Engineer: The target is the DNA-binding transcriptional repressor ArsR from Methanosarcinaceae: MQCCPKDPEIKLTWEQKLQAEKEISSEEIERICKNLRVLANPTRLRIAYLLSKRDYCVCELVYKLEEKQNLISHHLAVMKQSGIVDSYNHSIWKYYRLNQNVNSILENLKGN

The starting design is a 64-residue minibinder: GSQDEDLEDIRNMANYVLQIIDEKAGGDPALRRRVERLMEEVRRDPSLAARVVEALDEIFYAVN

Structure prediction before any mutation:
């Protein structure tokens, strides 16, 4: 079907097909926007990038990023409450991992 | 539980934000009271965790 048809009958059918197309919910859009806003911070983006490669504990993130532990923990708390990361315990250490849907965004943003 | 873990994380976050207020905003009493009220809110109603974390982050960003 051609884009923006001029014939009134074809245009009506074209519009009806567009209206019938599945749409993303407003709730999902708001969730994605919140995640993007959270990631629009250099330290948080660096954390997300590292977590896209493997899971890390706080101590390792402190070492890699050369930032204070309280700052890293602050950002992790924000990212966890936004659903960008999850945490789990392994032995006595608390590890963080990236949510799968965020990983796809980061891979595309790296630009190939 | 995971609610207890979240509350501990939020408490640590709030303590850090209070430290930043002291260092960057001269211990502004209005900002400190707002952080303290947010902690009271989440202790009473843990379902507010995401809202409280967002508010704490906004304060952190505003003063840092």
């Amino acid at each position: 079907m051609q884009c923006c048809p001029k014939d009134p009958e074809i245009k009506l059918t074209w519009e009806q097909k567009l209206q019938a197309e599945k749409e993303i919910s407003s709730e999902e859009i708001e969730r994605i926007c919140k995640n993007l806003r959270v990631l629009a911070n250099p330290t948080r983006l660096r954390i997300a990038y590292l977590l896209s490669k493997r899971d890390y504990c706080v101590c390792e993130l402190v070492y890699k990023l050369e930032e204070k532990q309280n700052l890293i923990s602050h950002h992790l708390a924000v990212m966890k409450q936004s659903g960008i990361v999850d945490s789990y315990n392994h032995s006595i250490w608390k590890y963080y991992r990236l949510n799968q849907n965020v990983n796809s965004i980061l891979e595309n943003l790296k630009g190939n | 539980g995971s609610q207890d873990e979240d509350l501990e994380d939020i408490r640590n976050m709030a303590n850090y934000v209070l430290q930043i207020i002291d260092e960057k905003a001269g211990g502004d009493p209005a900002l400190r009271r707002r952080v303290e009220r947010l902690m009271e809110e989440v202790r009473r109603d843990p379902s507010l965790a995401a809202r409280v974390v967002e508010a704490l982050d906004e304060i952190f960003y505003a003063v840092n």

Where does it sit?

Analyst: Mostly against a helical stretch of the target running from N70 to S82. On the binder's first helix, D6 forms a salt bridge with target K80, and D9 with K80 and K94. M13 lies against target H74, and Y16 against N70, L71 and H74.

On the binder's third helix, V53 meets target V78 and Q81, and F60 meets L71 and H74. Binder D57 pairs with target R44, hydrogen-bonds to H74 and rests on V78. All structures and changes in binding here are computed, not measured.

Engineer: What does E54F do, on the binder's third helix?

Analyst: The modelled interaction gets stronger. The glutamate only grazes target K34, whereas phenylalanine packs against K34, V78 and S82. The ring probably covers nonpolar surface, including the lysine's hydrocarbon stem, that a carboxylate suits poorly. This mutant becomes the best design so far.

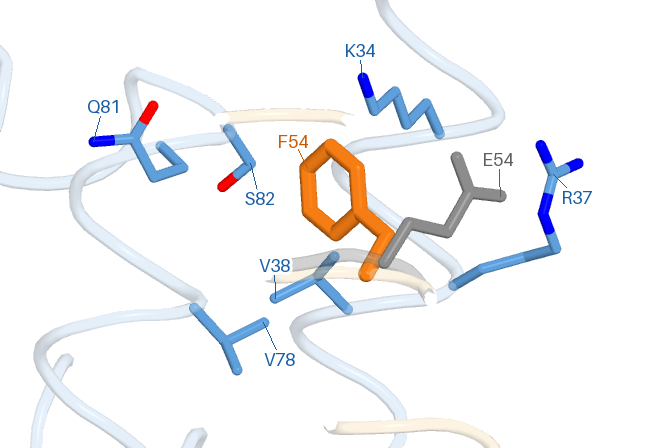
E54F near target K34, V78 and S82, with the old side chain gray, the new one orange and target residues blue. Throughout, dashed lines are the polar contacts of just the one model drawn; a bond that most other predictions lack is treated as absent in the text.

Engineer: From there, what about D9E+F54E+F60Y?

Analyst: It is expected to hurt badly. Beforehand, binder D9 pairs with target K94, F54 covers its patch around V78, and F60 lies on L71 and H74. The mutant has no reliable placement, so its contacts can't be read. Giving up F54 plausibly contributes, but the changes can't be separated here.

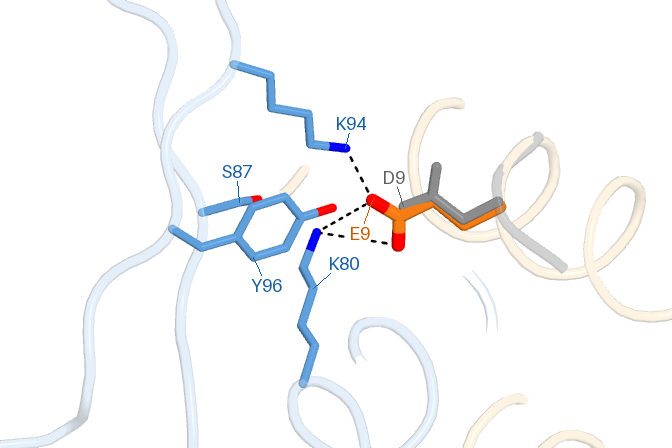
D9E with target K80, S87, K94 and Y96.

Engineer: And E5D, early in the first helix?

Analyst: Predicted binding is about level, so E5 stays. The glutamate forms a salt bridge with target K94, and the shorter aspartate reaches both K80 and K94. Binder M13 also picks up target A77. Either acid seems to suit these lysines, and the added contacts bring no clear benefit.

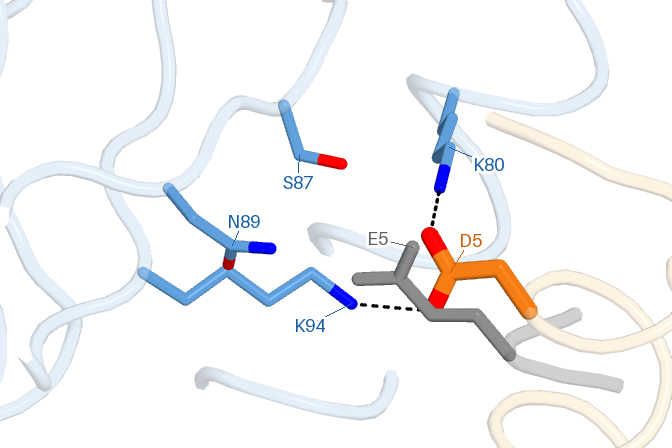
E5D with target K80, S87, N89 and K94.

Engineer: How does R37E+E40A+F54E fare?

Analyst: The modelled interaction weakens. Binder positions 37 and 40, on the second helix, make no lasting contact with the target before or after. Position 54 trades its packing on target K34, V78 and S82 for a faint touch on K34. That is the likeliest cause, though it isn't isolated.

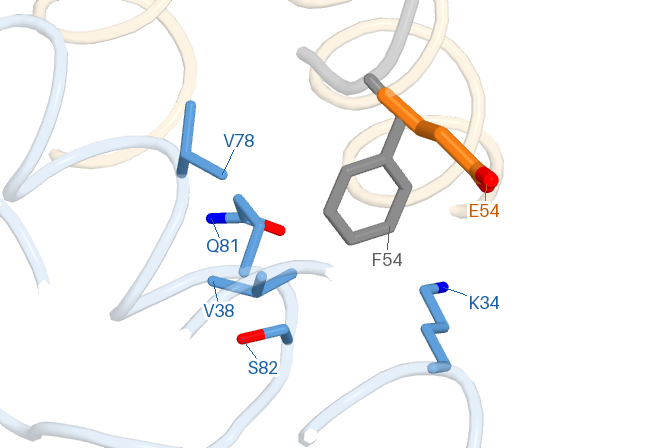
F54E with target K34, V38, V78, Q81 and S82.

Engineer: What happens with F60Y alone?

Analyst: It is expected to hurt. Tyrosine lies against target L71 and H74 just as phenylalanine does, so the contacts don't explain the loss. The added hydroxyl may be costly to bury there.

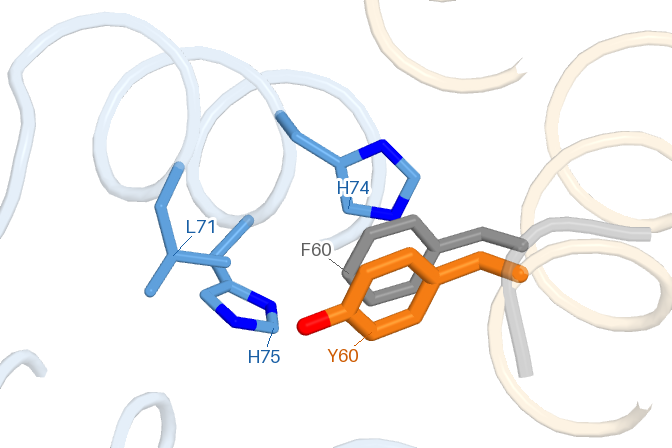
F60Y with target L71, H74 and H75.

Engineer: And V53W, on the same helix?

Analyst: The modelled interaction gets much weaker. Valine fits against target V78 and Q81, while the tryptophan mutant finds no dependable position on the target. A large, rigid ring system probably can't fit where the small branched side chain sits.

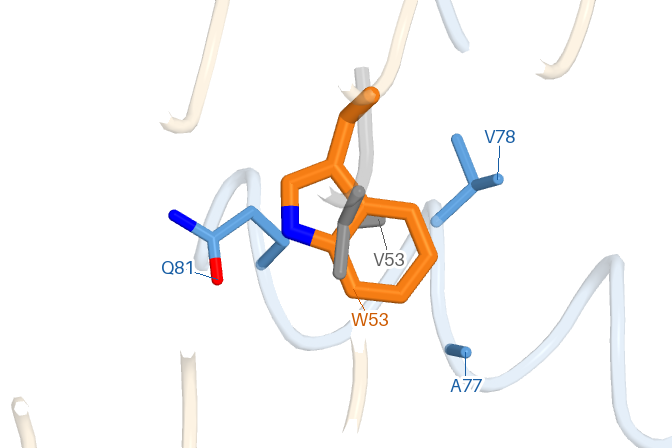
V53W with target A77, V78 and Q81.

Engineer: What about A62L, near the binder's C-terminus?

Analyst: The prediction hardly moves, and A62 stays. Neither alanine nor leucine holds a contact with the target, so the extra nonpolar surface apparently has nothing to meet. Binder M13 again gains target A77 without a clear effect.

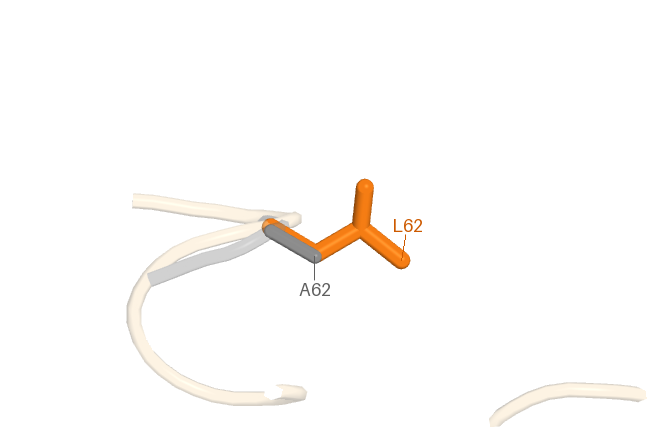
A62L, with no target residue close enough to draw.

Engineer: What does F54D give?

Analyst: A weaker modelled interaction. Aspartate forms a salt bridge with target K34 but gives up the ring's packing on K34, V78 and S82. An exposed charge pair competes with water, and here it seems worth less than covering the patch.

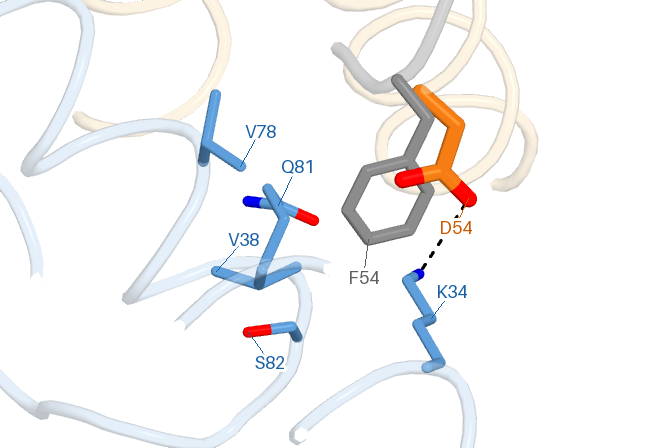
F54D with target K34, V38, V78, Q81 and S82.

Engineer: How about D57T, in the third helix?

Analyst: That is expected to hurt a great deal. The aspartate pairs with target R44, hydrogen-bonds to H74 and packs against V78. With threonine, the binder can't be placed with confidence. Threonine has no charge to offer the arginine, which suggests that this polar network helps fix the binder's position.

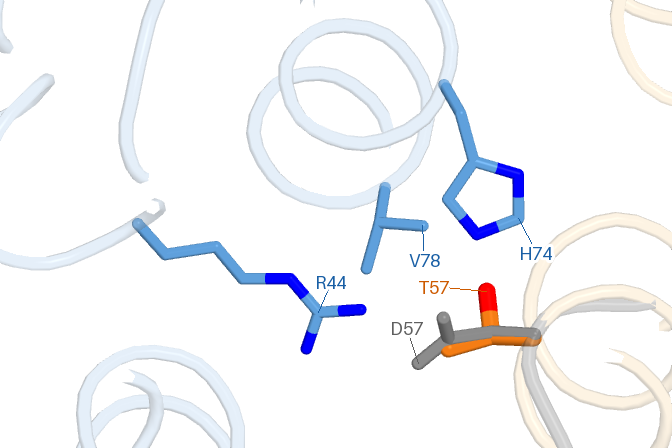
D57T laid onto the earlier design's pose, with target R44, H74 and V78.

Engineer: Back on the first helix, what does D6S do?

Analyst: The modelled interaction gets weaker. Aspartate's salt bridge with target K80 disappears, and serine only brushes Q81. A neutral hydroxyl is probably a poor substitute for an acid beside this lysine.

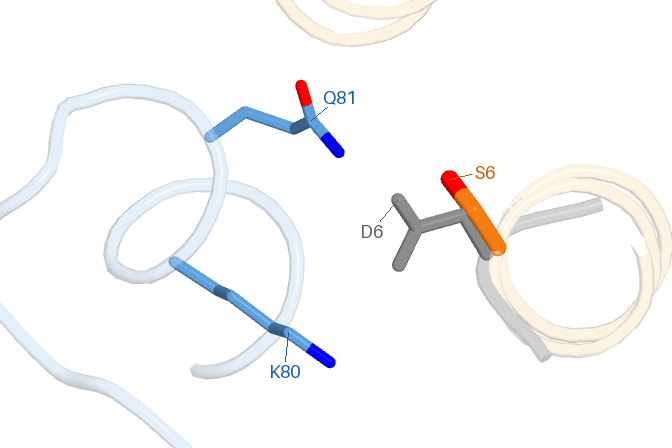
D6S with target K80 and Q81.

Engineer: And D6P at the same position?

Analyst: It too is expected to hurt. Proline loses the bridge to target K80 and holds no contact of its own. Elsewhere, binder D4 pairs with target K94, M13 meets A77 and A50 meets Q81, but these don't compensate. Serine and proline both remove the charge, which is the simplest shared explanation. Proline may also disturb the helix.

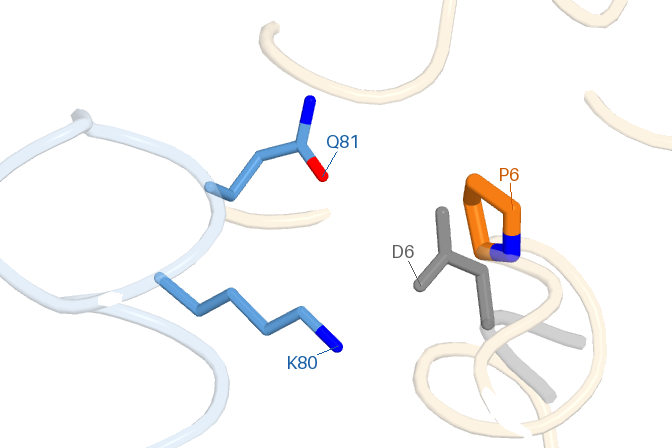
D6P with target K80 and Q81.

Engineer: What comes of E5Q+A50V+L56F?

Analyst: Predicted binding weakens. At binder position 5, the salt bridge with target K94 becomes plain packing. A50 has a backbone hydrogen bond to target Q81, whereas valine only skims K34 and Q81. Position 56 scarcely reaches target H74 with either side chain, and binder F54 gains target V38. The lost polar contacts may be responsible, but no single change can be blamed.

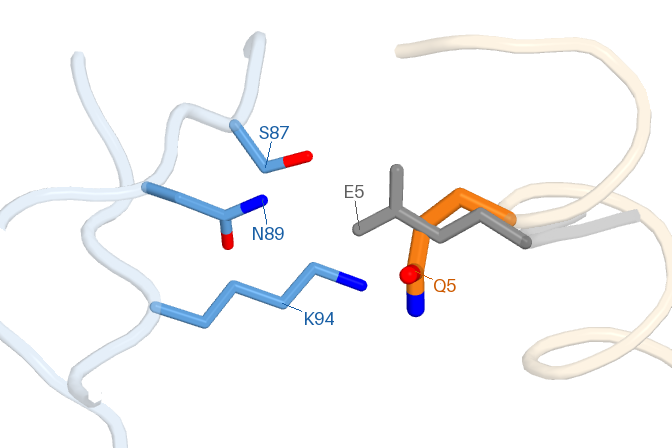
E5Q with target S87, N89 and K94.

Engineer: What about I20L, in the first helix?

Analyst: It is expected to help, and this mutant is now the best design so far. Neither side chain holds a contact with the target, so the effect looks indirect. Binder F60 gains target H75 and M13 gains A77, while D6 loses its bridge to K80. Leucine favors helices more than isoleucine does and may adjust how the binder's helices sit. The A77 contact is unlikely to be the whole reason, since it also appears in mutants with no predicted gain.

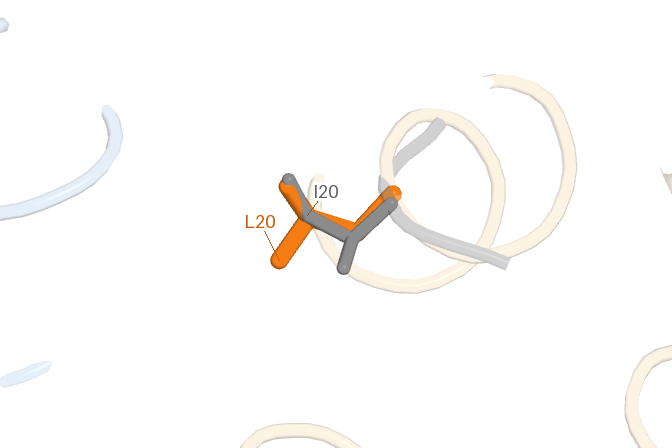
I20L, with no target residue close enough to draw.

Engineer: With that in place, what does R37E do alone?

Analyst: The modelled interaction is essentially unchanged, so the arginine stays. This second-helix position has no lasting contact with the target in either form, which probably explains why it tolerates a charge reversal.

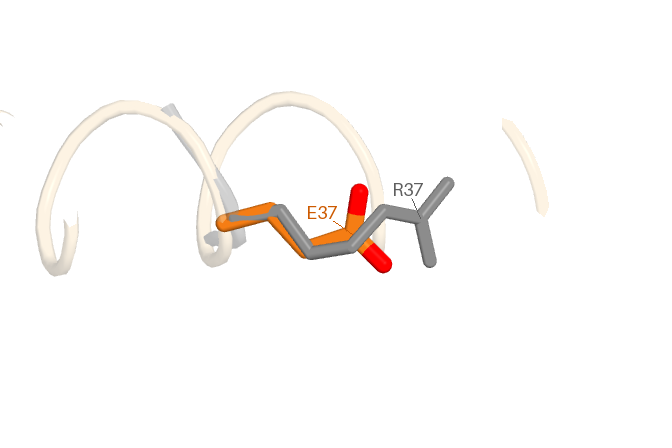
Binder R37E, with no target residue close enough to draw.

Engineer: And E5R+Y16R+A50L?

Analyst: The modelled interaction gets weaker, and the binder shifts on the target. Binder E5 pairs with target K80 in the best design so far, but arginine makes no steady contact. At position 16, tyrosine's packing on target N70, L71 and H74 gives way to arginine's on N70 and S73. Position 50 goes from grazing target Q81 to packing against K34.

Binder F54 slides off target V78 and S82 onto the target's R37 and V38. Binder I10 gains target Q81, and D9 loses K94. Positive charge near the lysines and the loss of the aromatic ring could both matter, but their shares are unknown.

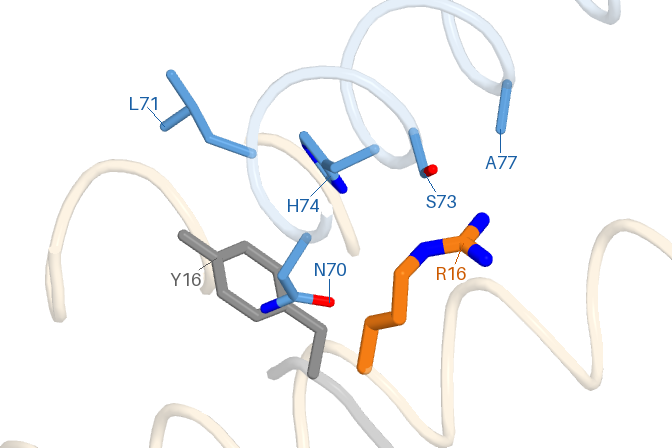
Y16R with target N70, L71, S73, H74 and A77.

Engineer: How does S2P+L20A+F54E come out?

Analyst: It is expected to hurt severely. Binder positions 2, in a loop, and 20 stay clear of the target. Position 54 loses its packing on target V78, Q81 and S82 and merely grazes K34. Binder D6 regains target K80, but M13 loses A77 and F60 loses H75, reversing the shifts that come with I20L. Losing the ring and the leucine may each contribute, though neither is isolated here.

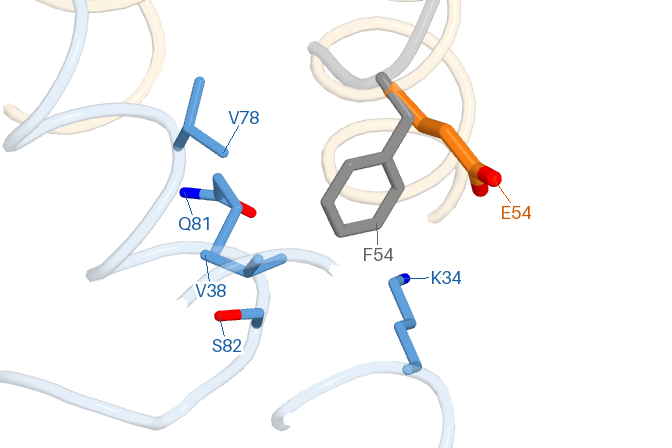
F54E with target K34, V38, V78, Q81 and S82.

Engineer: What does V53M do?

Analyst: Predicted binding falls sharply. Valine touches target V78 and Q81, while methionine keeps only Q81. Binder D9 also loses its bridge to target K94 and packs against A77. Taken with the tryptophan mutant, this suggests a tight space that suits a compact side chain, even over a flexible nonpolar one.

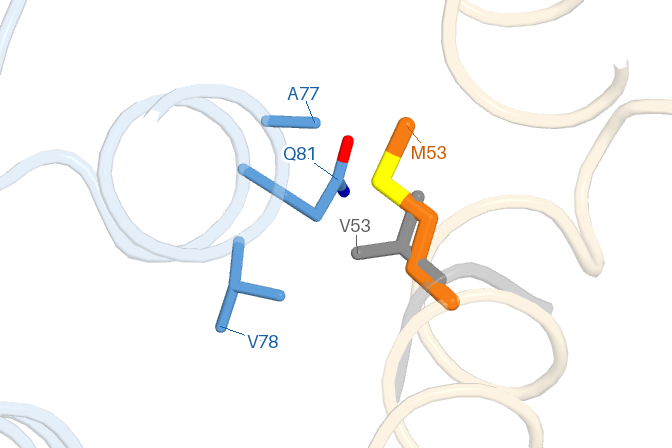
V53M with target A77, V78 and Q81.

Engineer: And F60D?

Analyst: The modelled interaction gets far weaker. Phenylalanine spans target L71, H74 and H75, but aspartate reaches only H74. Binder D9 loses its bridge to target K94, and Y61 its hydrogen bond to N41. Both replacements at position 60 add polarity, so the patch seems to prefer a wholly nonpolar ring.

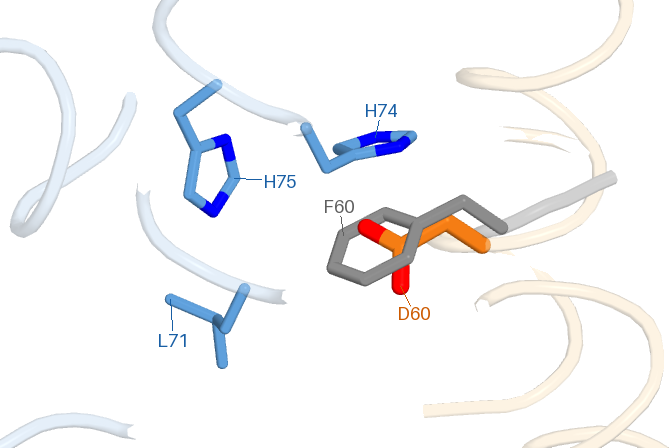
F60D with target L71, H74 and H75.

Engineer: What about D4E+V17S+R37E?

Analyst: It is expected to help, and the mutant becomes the best design so far. Binder positions 4 and 37 have no lasting contact with the target before or after. V17, in the first helix, just touches target H74, and serine doesn't keep even that. The contacts don't explain the gain. R37E alone is about neutral in the predictions, and neither of the other changes is isolated.

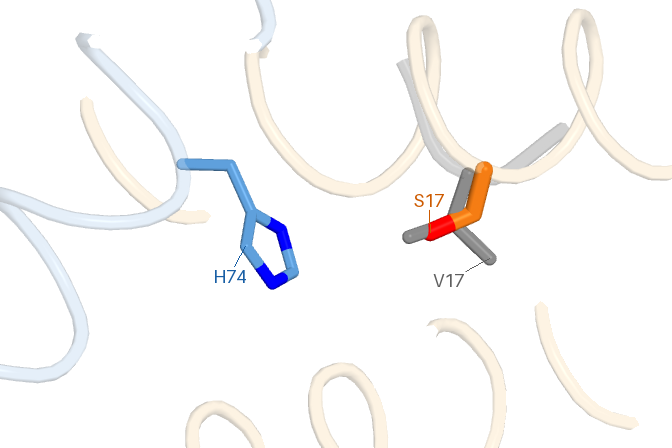
V17S with target H74.

Engineer: Which design comes out best overall?

Analyst: The one carrying D4E+V17S+I20L+R37E+E54F: GSQEEDLEDIRNMANYSLQLIDEKAGGDPALRRRVEELMEEVRRDPSLAARVVFALDEIFYAVN

Its modelled interaction is much stronger than the starting design's, and its interface is predicted with confidence. Of the changed residues, only F54 holds steady contacts, with target K34, V78, Q81 and S82. Along the first helix, binder E5 and D9 pair with target K80, D6 hydrogen-bonds to Q81, and Q19 hydrogen-bonds to N70.

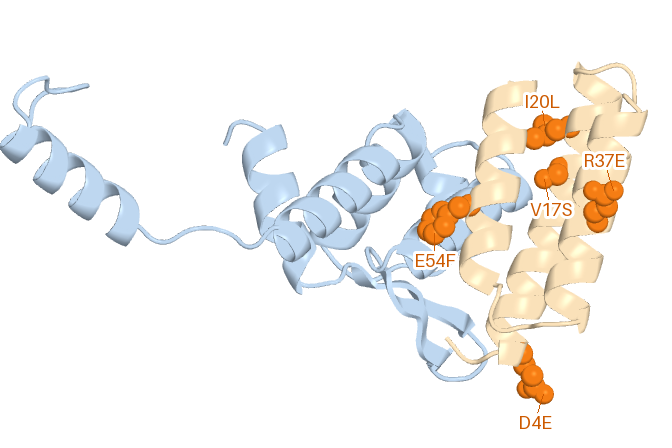
The final complex, with the target pale blue, the binder pale orange and side chains that differ from the start as orange spheres.

Engineer: So what does this target want from a binder?

Analyst: The predictions favor a third helix with a compact valine at 53 against target V78 and Q81, and an aspartate at 57 for R44 and H74. They favor phenylalanine at 54 over the patch around V78, and at 60 over L71, H74 and H75.

On the first helix, they favor acids around positions 5, 6 and 9, near target K80 and K94, although the exact pairings vary. Binder M13 and Y16 pack around target H74 in the final design, but neither is changed alone. Leucine is preferred to isoleucine at binder position 20, apparently for an indirect reason.

They disfavor longer or bulkier side chains at 53, acids at 54, threonine at 57, added polarity at 60, and serine or proline at 6. A new salt bridge is not expected to repay the loss of a well-placed ring on this surface.